Fitting a nanobody to a glyoxalase family protein

A methionine sat in a target loop rich in proline and glycine, with a long, flexible, oily side chain for a binder to lean against. Nearby strands added tyrosines and a histidine to the site. The target was a glyoxalase/bleomycin resistance/extradiol dioxygenase family protein from Acidobacteriota, and the binder was a nanobody of 121 residues.

Target sequence: MAITPYLYYEDVAAALKFLAKAFGFEKYGPQMRGPDRKIVHAAMQFGKDVIMMGRPPEYRNPKRLGQATQSLYINVPDVDKHFARSKKAGATVLEEPSDTEYGHRRYGVADPEGHQWYFAHEIRRSKAEGNTSAKSQAKRNMSIKKAGKKAGVSNRGKGTAS

Starting nanobody: QVQLVESGGGLVQAGGSLRLSCAASGFTTDLAIEWWYRQAPGKEREWVAAIFVLLGWIWYADSVKGRFTISRDNAKNTVYLQMNSLKPEDTAVYYCNVDPIVTVDRMDEYWGQGTQVTVSA

Folding the sequences together gives this model.
């Protein structure tokens, strides 16, 4: 794995609990405590991928700052099921599940400290329209036949623009 | 087989400075917190400064903030404690300690033998 995200939290213990409950991350490796006996470093895994988290001295999270400067984009098998889990666990919804124009179904949430998370999976569509963007019409949602189109025998729903 | 060797202690007048060193061997992980502790006669051992090796995060006890500076030379596997504006109440044996977390078996904390710092009025 070439990249391991390292996230900062004001409360690492609470973050571990939320990420496990909301997103299905699992604890991974050791946890380290600082002088106040609170966790200052931990890691979690999701499948074969690992994230790390910690608490720098004097850190202010994105919720306190009113802005996040990054988000994580994570592939999951079933976006709708994963969203229902996250919402039940108390994630703040930034973007409800929808199909994007680039072929993913995705949703976005903020965790309790304001870090942003997007979860997505690829949408698999028929390749009958592989040659034109005219969107086929006659048998699906295409207009009447014409010299030119299609797009064809498959439908392409509108994605949510962000 | 972790070995910690402190040096740099001595006798100094109030207002003076000393630099302590702690050379570590047999220890090669960045997932560790390196600590300076001190113990004055008749008192419990107390932490003074700490550094998280992986990311360089630093903590100081309130009694030494602004006067002491912890730093690390990764190439020499050595941690330093620069002590400025020393006061008689800083008189103690100073210990370095490493709390590594990477072994399969839990490795207990390692301590050096200590170095005496005496600050005269």

Every structure here was computed, and every effect on binding was a prediction drawn from how a model rated the interface, with nothing measured. Numbering runs straight along each chain and follows no antibody scheme. In each round, a script edited the parent sequence, meaning the best nanobody so far, and the variant was compared with it.

Round 1 made the edit L55I in CDR2, where the binder's Leu55 rested against target Tyr6. The calculation strongly disfavored it. Isoleucine only grazed Tyr6. It has the same atoms as leucine but branches closer to the backbone, which probably left it less able to reach the ring.

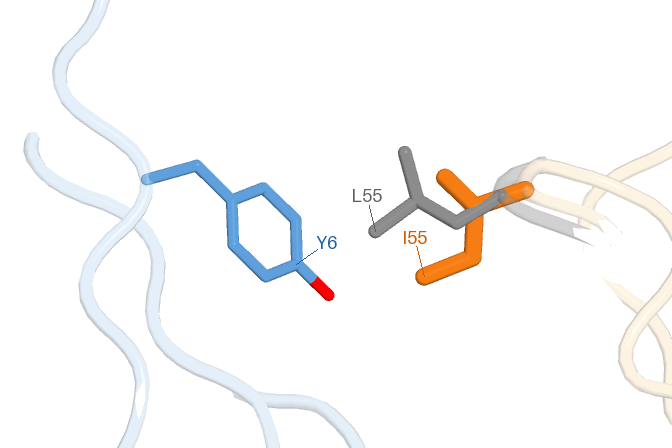
L55I beside target Tyr6, with the old side chain in gray, the new one in orange and the target in blue. The close-ups each come from a single predicted structure, whose polar contacts are dashed; only those that persist from model to model count as bonds in the text.

Round 2 paired A32F with W59S. The binder's Ala32, in CDR1, brushed target Met32, while its Trp59, in CDR2, lay against target Pro35 and Val40. The pair was heavily disfavored, and the model could not place the nanobody reliably. Serine offers little of tryptophan's nonpolar surface, a plausible cause, though the two edits were not separated.

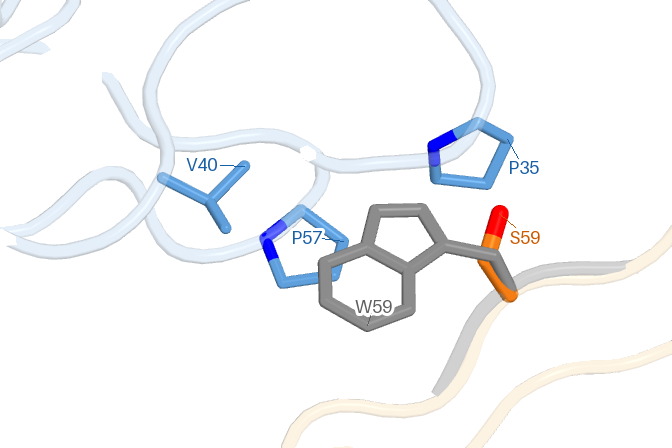
W59S near target Pro35, Val40 and Pro57, with the variant overlaid on the parent's pose.

Round 3 combined L31Q and W57D. The binder's Leu31 touched target Met32 and His41, and its Trp57 spread across target Tyr6, Tyr8, Gly54, Arg55, Pro56 and Pro57. The calculation came down hard against this variant. The glutamine found no stable partner, the aspartate formed a salt bridge with target Arg55, and the pose moved, taking the binder's Phe52 off target Met32. A new charge pair apparently could not repay the loss of so much nonpolar contact.

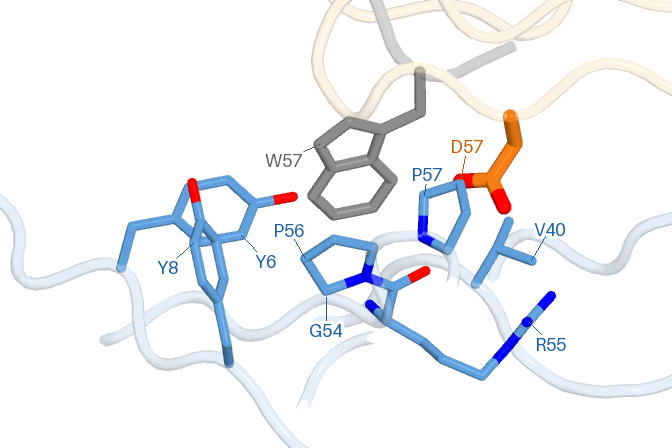
W57D among target Tyr6, Tyr8, Val40 and Gly54 through Pro57.

Round 4 tried W57I alone, replacing the same broad ring between the target's tyrosines and its Gly54 to Pro57 stretch. This too was strongly disfavored. Isoleucine reached only target Val40 and Pro57, although neighboring binder residues picked up some contacts. Being hydrophobic was evidently not enough, and the position seemed to need the width of a flat ring.

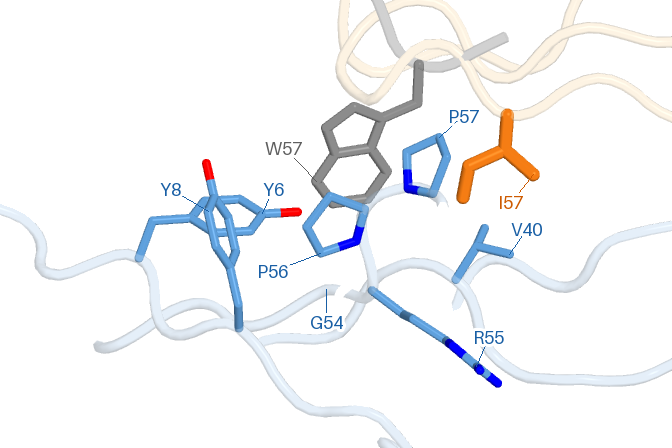
W57I with target Tyr6, Tyr8, Val40 and Gly54 through Pro57.

In round 5 the edits were I33F and W35V, both in CDR1. The binder's Ile33 sat against target Met32, and its Trp35 covered target Gly34 and Pro35. The calculation disfavored them by a wide margin and gave no dependable complex. Phenylalanine may have crowded the methionine, or valine may have left the glycine and proline uncovered.

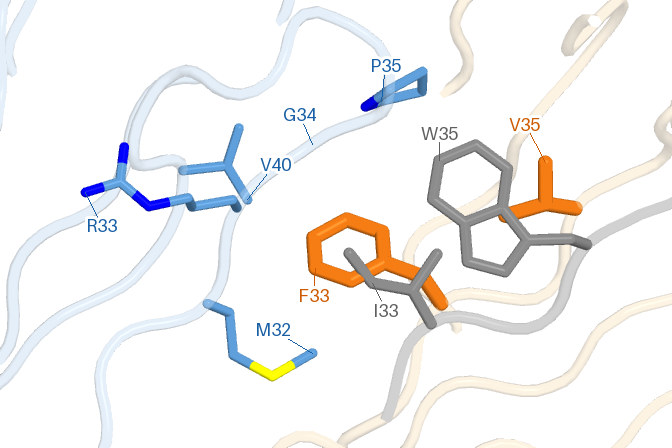
I33F and W35V beside target Met32 through Pro35 and Val40.

Round 6 brought L54F and L55M to CDR2. The binder's Leu54 only skimmed target Tyr6, while Leu55 pressed against it. The calculation favored the pair, which became the new parent sequence. Phe54 now met target Tyr6 and Met52, and Met55 reached both target Tyr6 and Tyr8. An aromatic ring and a flexible, unbranched chain probably covered this strand surface more fully than the leucines had, though neither edit could be credited alone.

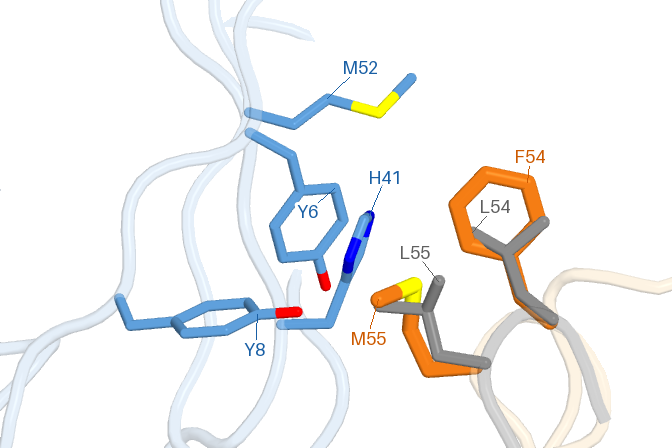
L54F and L55M with target Tyr6, Tyr8, His41 and Met52.

Round 7 tested I33Q, at the binder isoleucine that leaned on target Met32. It was sharply disfavored by the calculation. Glutamine still lay against Met32, and contacts elsewhere changed only modestly, with the binder's Leu31 losing target His41. The contacts alone did not explain so large a drop, but a polar amide may have been a poor neighbor for the methionine.

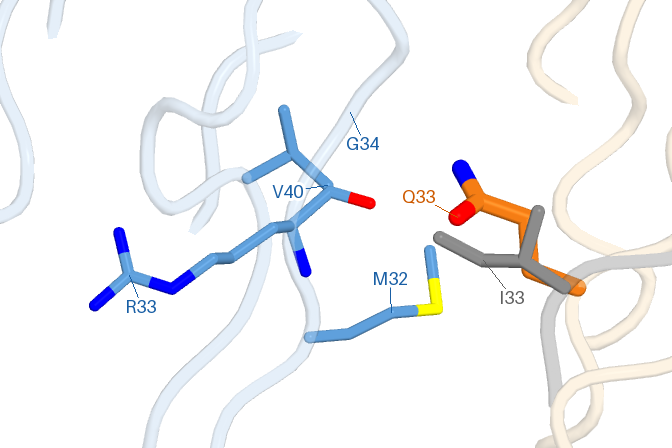
I33Q near target Met32, Arg33, Gly34 and Val40.

Round 8 joined W35Y to F52V. The binder's Trp35 lay over target Gly34 and Pro35, and its Phe52 contacted target Met32 and His41. The result was strongly disfavored, with no trustworthy placement of the binder. Both edits shrank aromatic side chains facing the target, so either or both could have left a gap.

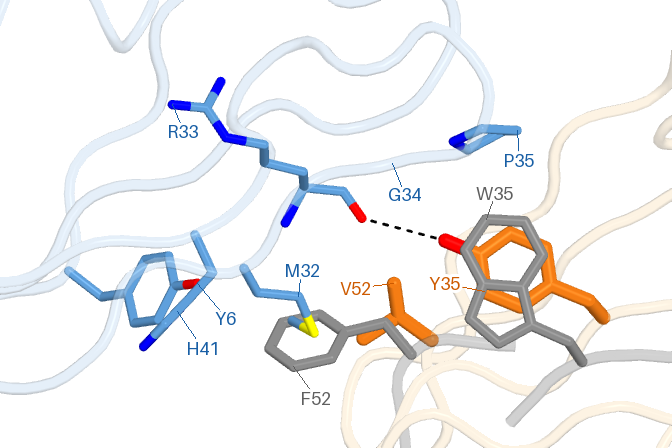
W35Y and F52V with target Tyr6, Met32 through Pro35 and His41.

Round 9 moved to CDR3 with I101V, trimming a binder residue that touched target Pro30 in the current parent. The calculation was essentially indifferent, and the parent sequence stayed. Valine kept no consistent contact with the target, which suggested that the touch on Pro30 contributed little.

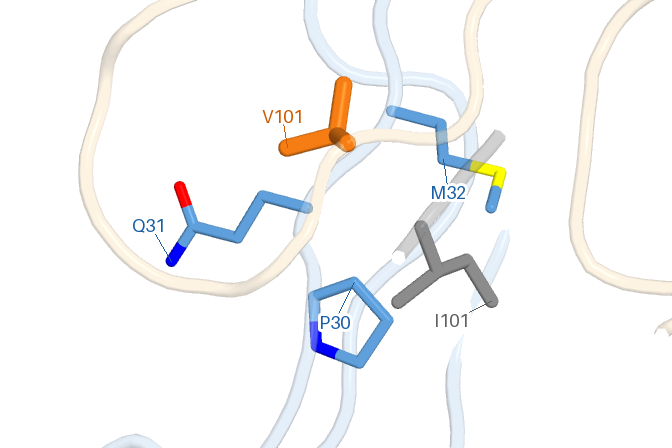
I101V beside target Pro30, Gln31 and Met32.

Round 10 made L31I and W57Q. The binder's Leu31 by then touched only target His41, while Trp57 still spanned the target's tyrosines and Gly54 to Pro57. The calculation weighed heavily against the pair, and the binding pose became uncertain. Given round 4, losing the tryptophan was the likelier cause.

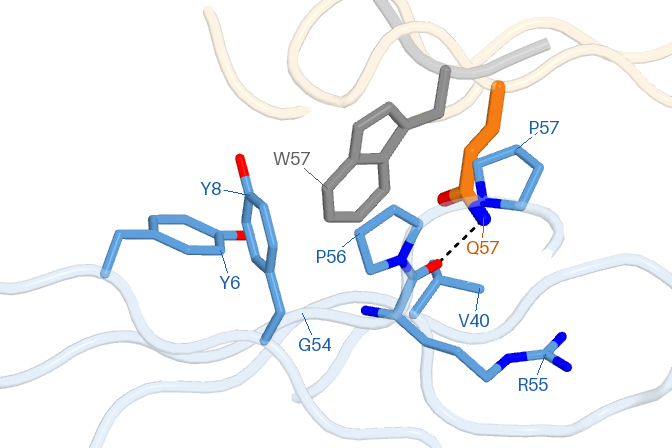
W57Q with target Tyr6, Tyr8, Val40 and Gly54 through Pro57.

Round 11 put F54I together with W59R. The binder's Phe54 sat on target Tyr6 and Met52, and its Trp59 on target Pro35 and Val40. These edits were strongly disfavored, and the model settled on no convincing arrangement. Two rings were lost at once and a charge was brought to a nonpolar patch, any of which might have been responsible.

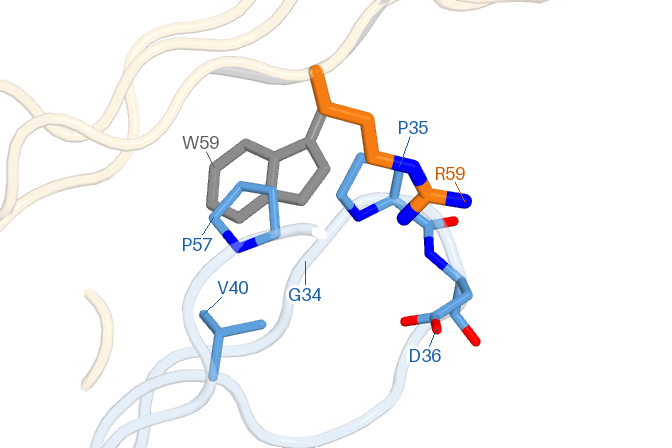
W59R near target Gly34, Pro35, Asp36, Val40 and Pro57, with the variant overlaid on the parent's pose.

Round 12 took W57Q by itself, again removing the ring that joined the target's tyrosines to its Gly54 to Pro57 stretch. Even alone, it was heavily disfavored by the calculation. Glutamine made a hydrogen bond to the backbone of target Arg55, but the nanobody shifted, its Trp35 leaving target Gly34 and its Phe54 leaving target Met52. The tryptophan appeared to hold the whole pose in register, a job that one polar contact could not do.

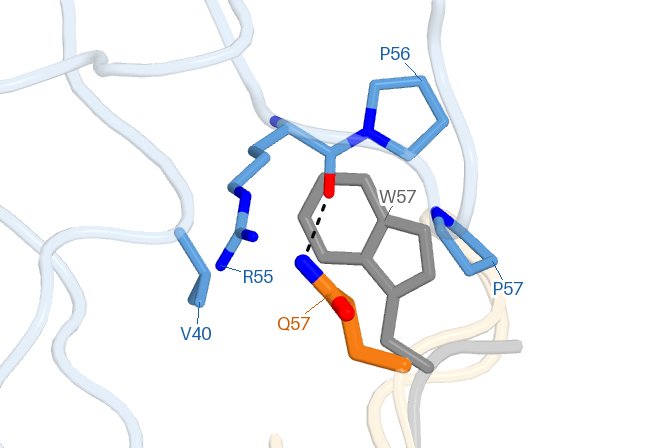
W57Q with target Val40, Arg55, Pro56 and Pro57, with the parent overlaid on the new pose.

Round 13 coupled I33A with D99E. The binder's Ile33 rested on target Met32, which its Asp99, in CDR3, only just reached. The calculation strongly disfavored the combination and could not dock it with confidence. Alanine would strip away most of the side chain meeting the methionine, but this round could not divide the effect between the edits.

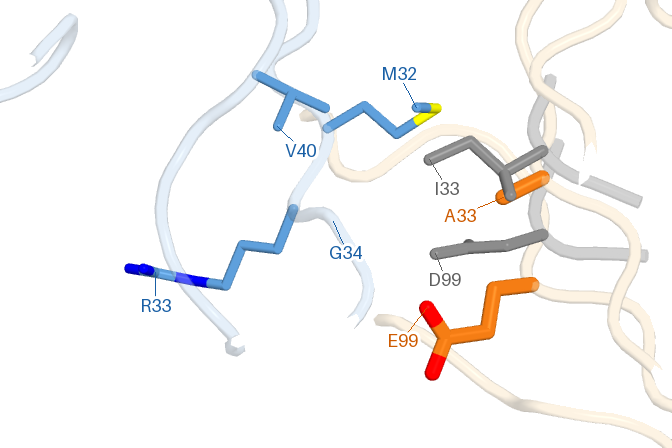
I33A and D99E near target Met32, Arg33, Gly34 and Val40.

Round 14 tried F54W, enlarging the binder ring that lay on target Tyr6 and Met52. It was disfavored, though less severely than the earlier losses. Tryptophan kept target Met52 and gained His41 but gave up Tyr6. The bigger ring probably could not sit where phenylalanine had.

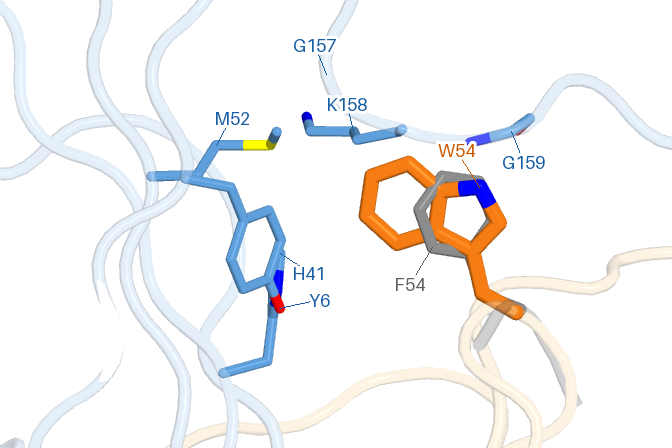
F54W with target Tyr6, His41, Met52 and Gly157 through Gly159, with the parent overlaid on the new pose.

Round 15 introduced A32W and V104L. The binder's Ala32 had slight contact with target Met32, and its Val104, in CDR3, had no regular partner. The calculation neither favored nor disfavored the variant, so the parent was kept. Tryptophan still only brushed Met32, and leucine found nothing lasting. Both positions seemed peripheral, and the room for bulk at binder position 32 pointed toward W59S as the trouble in round 2.

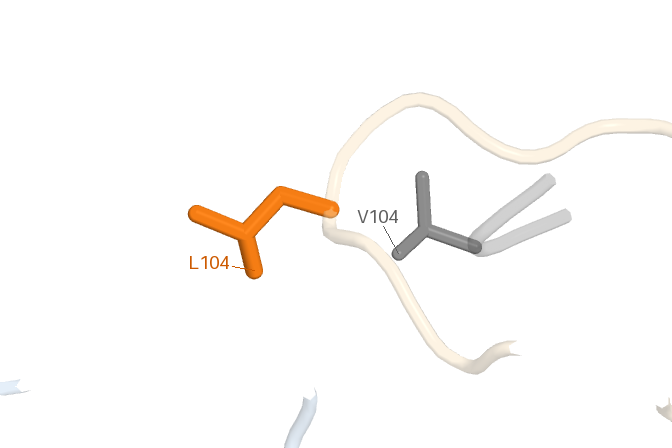
V104L, with the parent overlaid on the new pose and no target residue near enough to draw.

Round 16 applied D99E alone, lengthening the binder aspartate that grazed target Met32. This edit was favored by the calculation and was carried forward into the parent sequence. Glutamate itself hardly touched Met32, but the binder's Ile101 gained contact with it, and its Met107 settled against target Pro30 and Met32. The binder's Leu31 let go of target His41. The benefit was probably indirect, with the longer side chain helping CDR3 lie against the target loop. It also made I33A the likely cause of the loss in round 13.

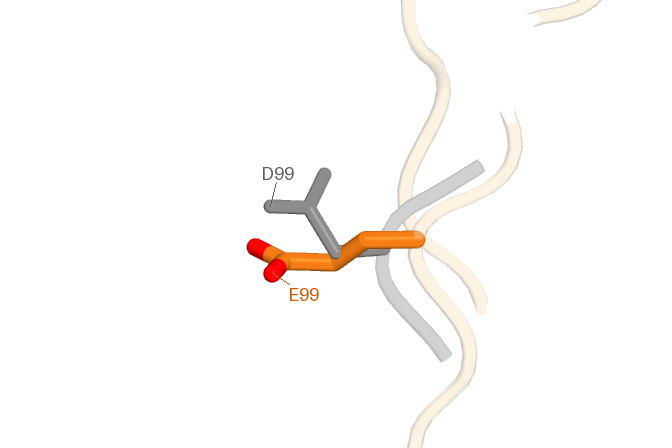
D99E, with no target residue near enough to draw.

Round 17 made W59I, where the binder's Trp59 now lay against target Pro35, Val40 and Pro57. The calculation disfavored it strongly, and no reliable pose emerged. As with serine and arginine before it, isoleucine presumably could not replace a broad ring suited to stacking against prolines.

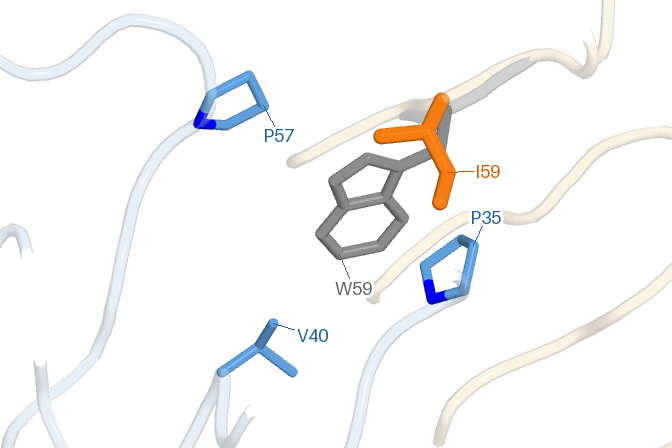
W59I near target Pro35, Val40 and Pro57, with the variant overlaid on the parent's pose.

The best design overall was the one from round 16, carrying L54F, L55M and D99E. The calculation strongly favored it over the starting nanobody and modelled its interface with confidence.

Final nanobody: QVQLVESGGGLVQAGGSLRLSCAASGFTTDLAIEWWYRQAPGKEREWVAAIFVFMGWIWYADSVKGRFTISRDNAKNTVYLQMNSLKPEDTAVYYCNVEPIVTVDRMDEYWGQGTQVTVSA

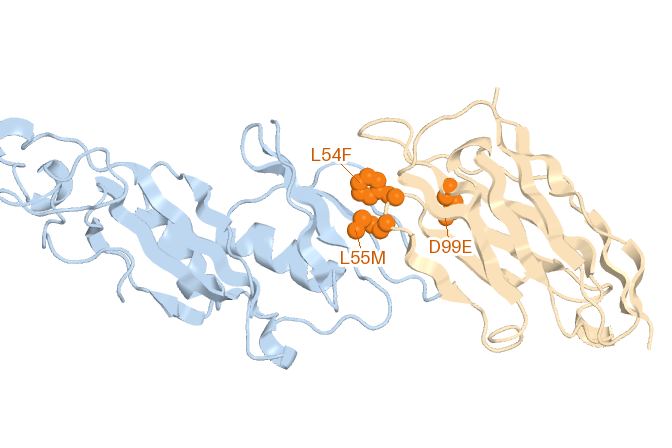
The final complex, with the target in pale blue, the binder in pale orange and the side chains changed from the start as orange spheres.

For this target, the predictions favored broad nonpolar coverage, led by tryptophans at binder positions 57 and 59. The first spanned target Tyr6, Tyr8 and Gly54 to Pro57, and the second covered target Pro35, Val40 and Pro57. Beside the target's tyrosines, the preferred pair was phenylalanine at binder position 54 and methionine at 55. Target Met32 was best served by the binder's nonpolar Ile33, with Glu99 apparently helping to bring the binder's Ile101 and Met107 alongside. The binder's Trp35 and Phe52 also looked worth keeping, though they were changed only in paired edits, and its framework Trp47, which touched target Pro35, went untested.

The predictions argued against shrinking the tryptophans at binder positions 57 and 59 or trading them for polar groups, even when a salt bridge or hydrogen bond resulted. They also went against a polar residue at 33, early branching at 55 and an oversized ring at 54. Extra bulk at binder positions 32 and 104 brought no predicted gain.